Reshaping a nanobody against a bacterial thiol peroxidase

The starting design is a 126-residue nanobody that lays its CDR3 loop along a strand of the target, a putative bacterial thiol peroxidase, with CDR2 alongside. All structures and binding outcomes here are computed, not measured. Numbering runs sequentially along each chain.

Target: MTAPTKAPSAQVSSTTTQTDGYSTEPKILSVTPSLDTPVCDLQAHRFNDEAAQLPGDVVVMNVSMDLPFAINRFCLTGNVDHIKVLSDHRDGAFGLAYGVLIKELRLLARAIFVLDKNDVVRYVELVPEATTPPDYDAALGAARKLL

Starting design: QVQLVESGGGLVQPGGSLRLSCAASGSTSGINPMGWYRQAPGKQRELVAHIFPGGMILYADSVKGRFTISRDNAKNTVYLQMNSLKPEDTAVYYCNEYSSDSGRYYLDPDDPYISWGQGTQVTVSS

Predicted starting complex, target first:
Amino acid sequence: MTAPTKAPSAQVSSTTTQTDGYSTEPKILSVTPSLDTPVCDLQAHRFNDEAAQLPGDVVVMNVSMDLPFAINRFCLTGNVDHIKVLSDHRDGAFGLAYGVLIKELRLLARAIFVLDKNDVVRYVELVPEATTPPDYDAALGAARKLL
Amino acid sequence: QVQLVESGGGLVQPGGSLRLSCAASGSTSGINPMGWYRQAPGKQRELVAHIFPGGMILYADSVKGRFTISRDNAKNTVYLQMNSLKPEDTAVYYCNEYSSDSGRYYLDPDDPYISWGQGTQVTVSS
């Protein structure tokens, strides 16, 4: 029996959900600096489209420091309804716990985390260039292996 | 060709402490994720703790609050402070480093891009 390695627990705010509420399903955490930038916009939309095509119950979450009001506007105007879009704006707790908070900017670095159903981290991508998109296929592939 | 050298293992009584260190040399970039796995006799190698670029740290549930991983980037050395040791912590502890520079890391001990040290024995017994 292998002891599990769980992702750090963090509370994030959204209009509806927190990350800890999905312990029974594999999860993709899509971390973006801000949904108001082109690369982050594309990242959220790409995962929204791909989430509709995933077999099983993979939960996809976008996490950024955007205010909940801005997130709600983004989701409504862009028809983003297949993923959870969450805000870490209040305390930056997700950013601190996951080591992705850029303290000087109060923004999150671009990253992908894939968690299994027990919240064990199985895949990490840390994107060093703010304007470089993540490897969507690698992240989706890692999630599919957990189903 | 990275080379990983662990030290600091030994025999300790329950409740005791040990500090492991692992120095990386050779073809390491110094920014790759490094950490510790352990393997008890007859069991699979399991993650204990990892530290990533940017400061993210992962701990196994069984060691949270008792173990602390830290890193000295200038020396390419990772440390594991192990407090409140239990008999269940008895194992060979292996330092590892993931392959450089893709920014993508599969956290599976069988991943072929992981470099491993030779291991150091930790024994917790009365």

Binder G103, Y105 and L107 form backbone hydrogen bonds with target L126, V124 and R122, respectively. CDR2 covers nearby hydrophobic side chains, while the framework meets the target's N-terminal loop.

Binder M56, in CDR2, rests against target Y98, F113 and V124. Does M56→L strengthen, weaken or preserve binding?

Prediction: It strengthens binding and is carried forward. Leucine keeps target Y98 and F113 but leaves V124. Its less flexible side chain may settle against the aromatic rings at a lower cost.

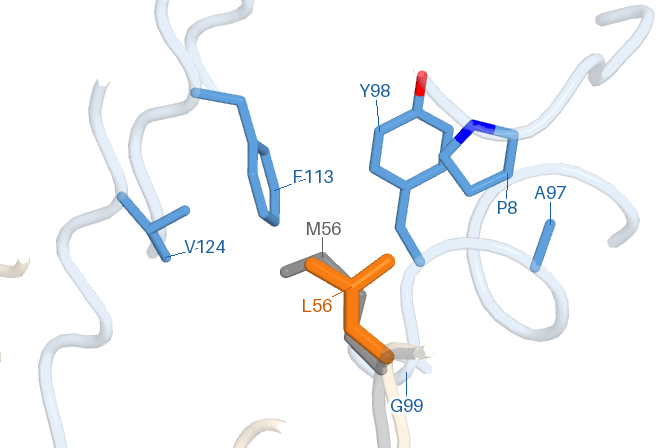
M56→L near target Y98, F113 and V124, with the old side chain gray, the new one orange and target residues blue. Dashes in these pictures mark polar contacts in a single prediction; the text goes by what most predictions agree on, which may be fewer bonds.

Binder F52, also in CDR2, covers target V124. Does F52→K help or hurt?

Prediction: It hurts greatly. No reliable pose emerges, so new contacts are unknown. A charged lysine is probably a poor cover for a nonpolar valine.

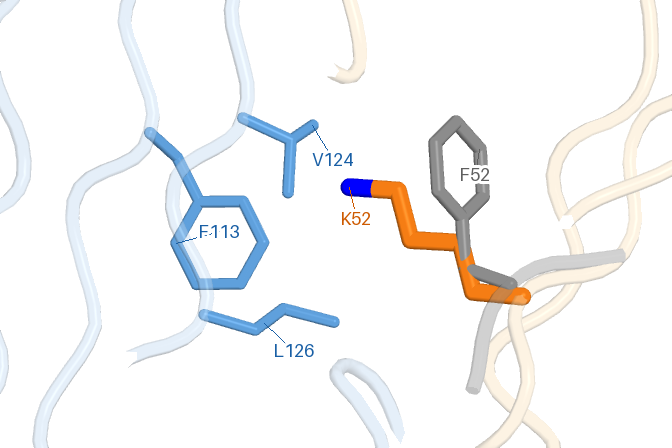
F52→K laid onto the earlier pose, near target F113, V124 and L126.

Binder T28 and M34, in CDR1, have no lasting target contact, while G103 bonds to the backbone of target L126. Is T28→I + M34→G + G103→N a poorer binder than the best design so far?

Prediction: No, it is better, and all three replacements are kept. N103 retains the backbone bond and reaches target P128, while I28 and G34 remain unengaged. The pose shifts: binder Y105 meets target L126, and binder D108 and D111 form salt bridges with target R122 and K145. Binder L56 and R104 lose packing against target F113 and D135, respectively. The added contacts may explain the gain, but no single replacement can be credited.

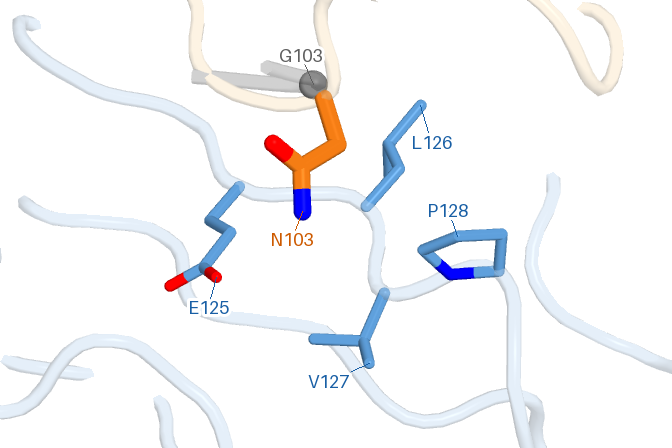
G103→N beside target E125, L126, V127 and P128.

Binder L107 nestles against target V121 and R122, besides making its backbone bond. Following L107→Q, how does binding compare with the best design so far?

Prediction: It is much worse. The nanobody cannot be placed with confidence. Glutamine could make the same backbone bond, so the likely trouble is its polar amide beside target V121.

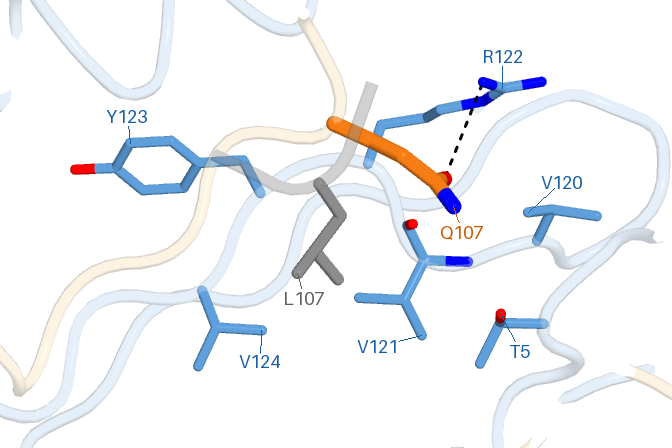
L107→Q near target T5, V121, R122 and Y123.

Binder P53, in CDR2, touches target L126. Is P53→G good or bad for binding?

Prediction: Very bad. Glycine holds no steady contact, although binder L56 regains target F113. Removing the proline ring probably costs both nonpolar surface and loop stiffness.

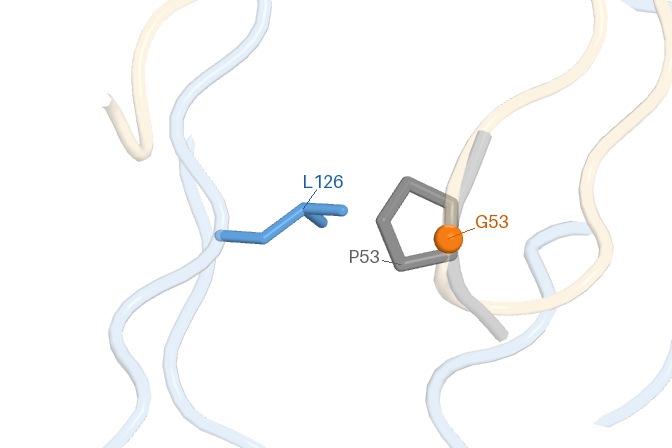
P53→G beside target L126.

Binder L56 now lies against target P8 and Y98. Would L56→V strengthen, weaken or preserve binding?

Prediction: It weakens binding sharply. Valine touches target G99 instead. Target L126 passes from binder P53 to F52, and binder R104 regains packing with target D135. Shorter and branched near the backbone, valine seems unable to reach the aromatic surface that leucine and methionine both find.

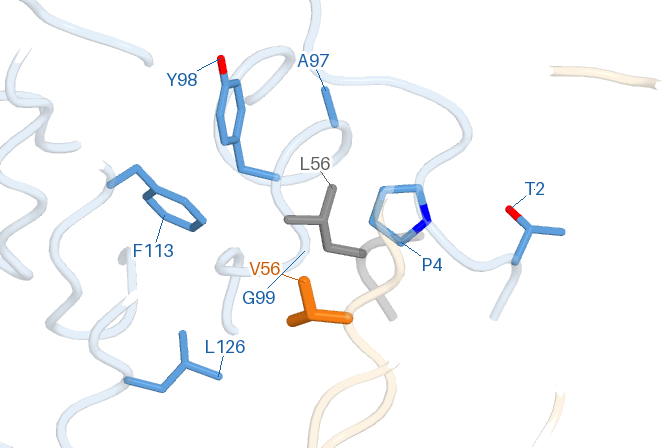
L56→V near target Y98, G99 and F113.

Binder F52 covers target V124, and binder Y59, in CDR2, bonds to the backbone of target T5. In CDR3, R104 lies along target Y123 and E125 and pairs with D135. Does F52→G + Y59→D + R104→N help or hurt?

Prediction: It hurts badly. There is no dependable pose to inspect. Losing two aromatic rings and a salt bridge could all matter, and their effects cannot be separated here.

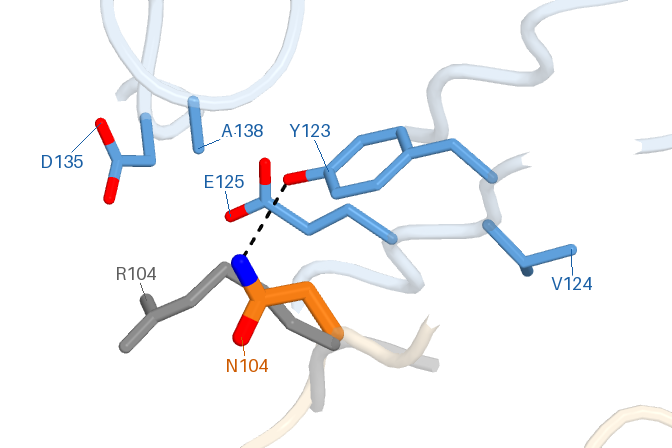
R104→N near target Y123, E125 and D135.

Binder F52, Y105 and L107 together cover target V121, R122, V124 and L126. Is F52→L + Y105→R + L107→N a poorer binder than the best design so far?

Prediction: Yes, far poorer. Its placement is uncertain. Charged and polar groups probably suit this largely hydrophobic face badly, though no one replacement can be blamed.

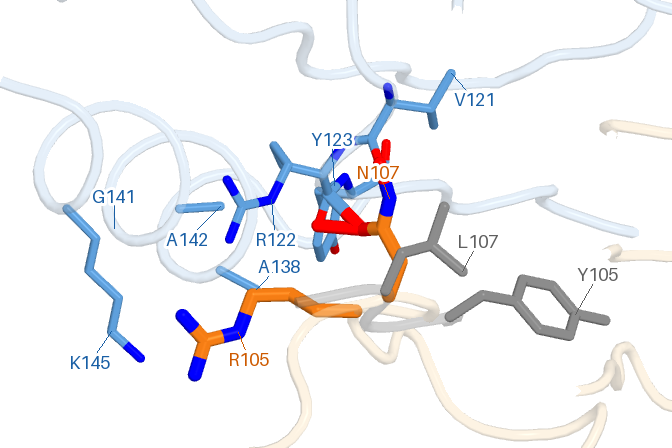
Y105→R + L107→N with target V121, R122, Y123 and K145.

Binder Y106, in CDR3, leans on target Y123. After Y106→D, how does binding compare with the best design so far?

Prediction: It is far worse. Aspartate forms a salt bridge with target K145 and the pose shifts. Binder L56 trades target P8 for F113, target L126 passes from binder P53 to F52, and binder R104 settles against target D135. The new charge pair apparently cannot make up for the lost aromatic contact.

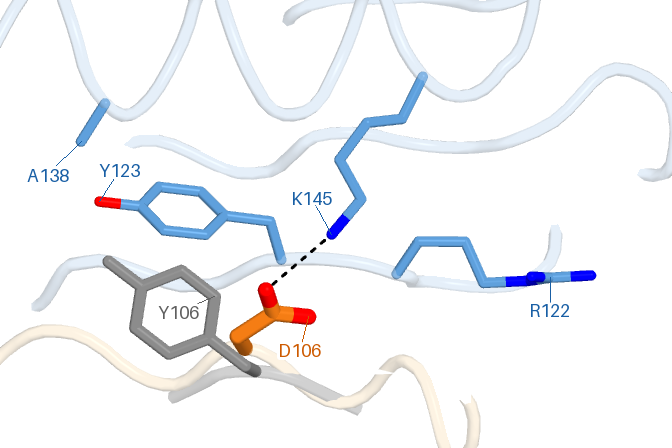
Y106→D among target R122, Y123, A138 and K145.

Binder D108, in CDR3, forms a salt bridge with target R122. Good or bad for binding: D108→G?

Prediction: Bad. Glycine only grazes target R122, and binder P53 and L56 lose target L126 and P8, respectively. Contacts gained elsewhere, with target T5, K6 and D135, seem not to offset the missing charge and a possibly looser loop.

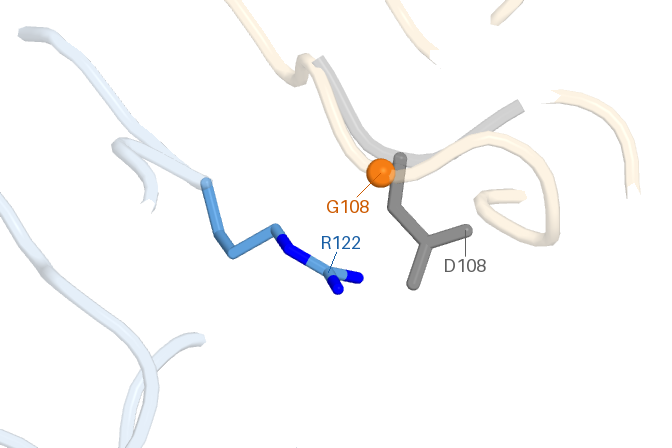
D108→G beside target R122.

Binder L107 sits against target V121 and R122. Is L107→K expected to strengthen, weaken or preserve binding?

Prediction: It weakens binding severely, leaving no trustworthy pose. Lysine would bring a positive charge next to a valine and an arginine, probably an unfavorable setting on both counts.

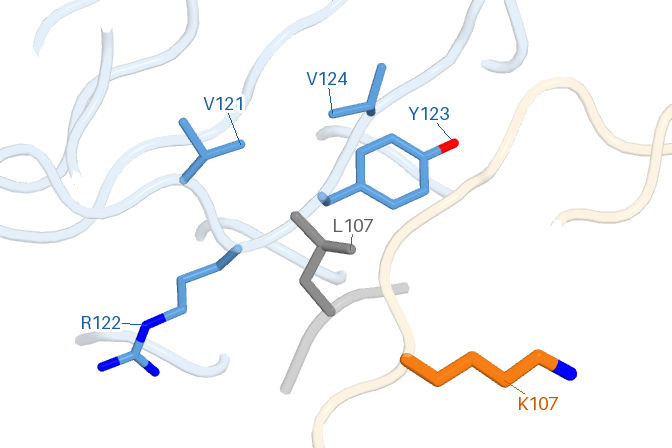
L107→K laid onto the earlier pose, beside target V121 through V124.

Binder F52 meets target V124 with its ring. Does F52→G on its own help or hurt?

Prediction: It hurts a great deal. Glycine has no lasting contact, binder P53 loses target L126, and binder L56 moves from target P8 and Y98 to M1, V124 and L126. The ring therefore seems to position its CDR2 neighbors as well as cover the valine.

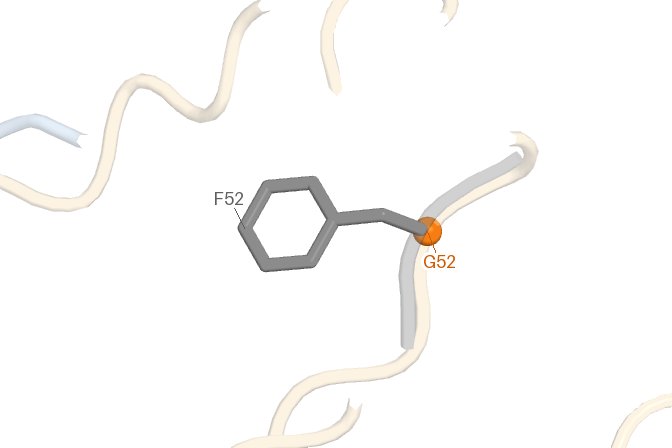
F52→G with the old binder laid onto the new pose and no target residue drawn.

Binder D111, in CDR3, pairs with the charge of target K145. Is the D111→W design a poorer binder than the best so far?

Prediction: Yes, it is poorer. Tryptophan rests against target K145 but cannot form the salt bridge, suggesting that opposite charge is worth more here than bulk.

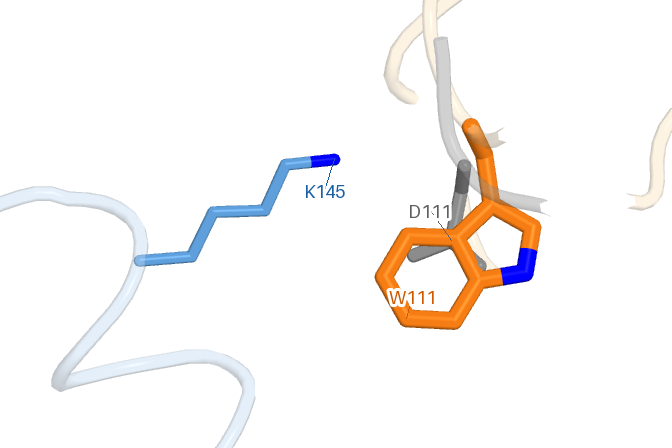
D111→W beside target K145.

Binder R104 runs along target Y123 and E125 and forms a salt bridge with D135. Following R104→S, how does the nanobody compare with the best design so far?

Prediction: It binds better, and the replacement is kept. Serine gives up target E125 and D135, but still touches Y123 and adds a hydrogen bond to it. A short polar side chain may be cheaper to hold still than a long arginine, whose salt bridge perhaps contributes little.

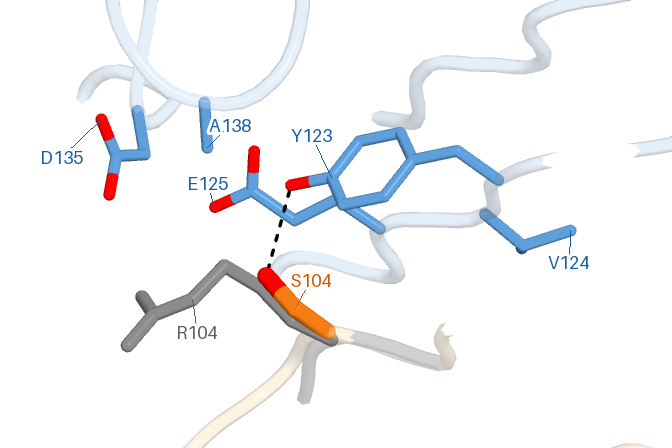
R104→S near target Y123, E125 and D135.

With S104 in place, binder Y106 still leans on target Y123. Is Y106→D good or bad for binding in this setting?

Prediction: Very bad again. Aspartate leaves target Y123 for a salt bridge with K145, while binder D111 loses its own bridge to that lysine. The design appears to give up a ring contact merely to relocate a charge pair.

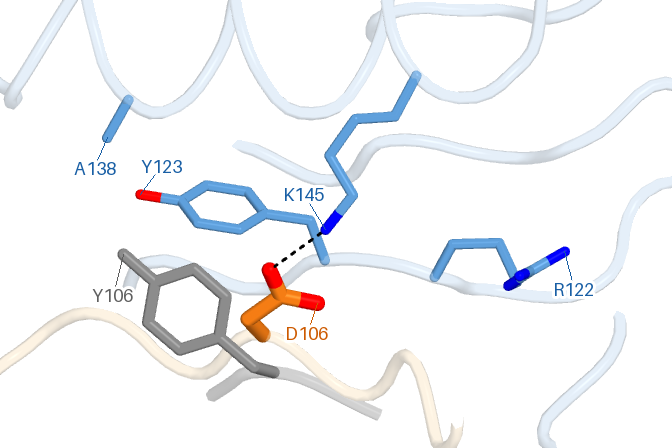
Y106→D near target R122, Y123, A138 and K145.

Binder L107 touches target V121 and R122 and bonds to the latter's backbone. Does L107→F strengthen, weaken or preserve binding?

Prediction: It weakens binding greatly. The nanobody adopts a different pose, with F107 touching target V124 and bonding to that backbone instead. The ring may be too bulky for leucine's place, so hydrophobicity alone seems insufficient.

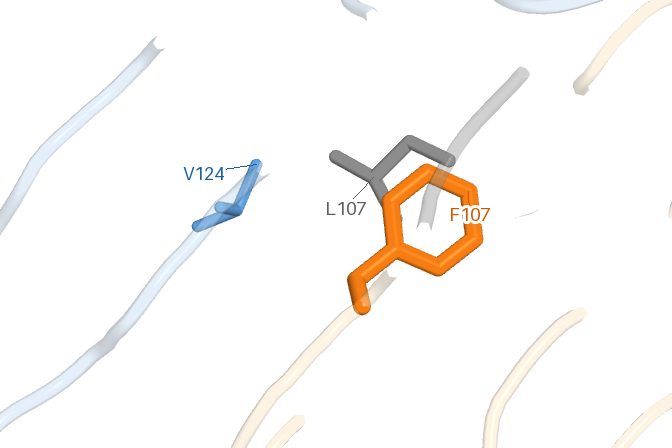
L107→F beside target V124, with the old binder laid onto the new pose.

The best design overall carries T28→I + M34→G + M56→L + G103→N + R104→S. It is predicted to bind far better than the start, with a confidently modelled interface.

Final design: QVQLVESGGGLVQPGGSLRLSCAASGSISGINPGGWYRQAPGKQRELVAHIFPGGLILYADSVKGRFTISRDNAKNTVYLQMNSLKPEDTAVYYCNEYSSDSNSYYLDPDDPYISWGQGTQVTVSS

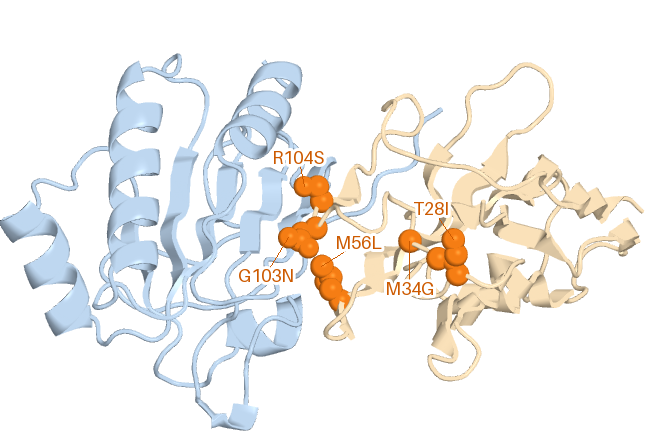
The final complex, with the target pale blue, the binder pale orange and side chains that differ from the start as orange spheres.

The predictions favor a binder whose CDR3 backbone pairs with target R122, V124 and L126, surrounded by well-fitted nonpolar side chains. On the binder, that means leucine at 107, tyrosine at 106 against target Y123, and F52, P53 and L56 over the neighboring hydrophobic patch. Binder Y105 and N103 also line the interface, though neither is tested alone. Position 104 does better with a small hydrogen-bonding serine than with arginine. Aspartates are favored at 111, facing target K145, and at 108, although the latter's bridge to target R122 is not among the final model's steady contacts.

The predictions argue against polar, charged or bulkier residues at binder 107, lysine at 52, glycine at 52 or 53, and the shorter valine at 56. They also disfavor removing the acids at 108 and 111, or trading the ring at 106 for a salt bridge.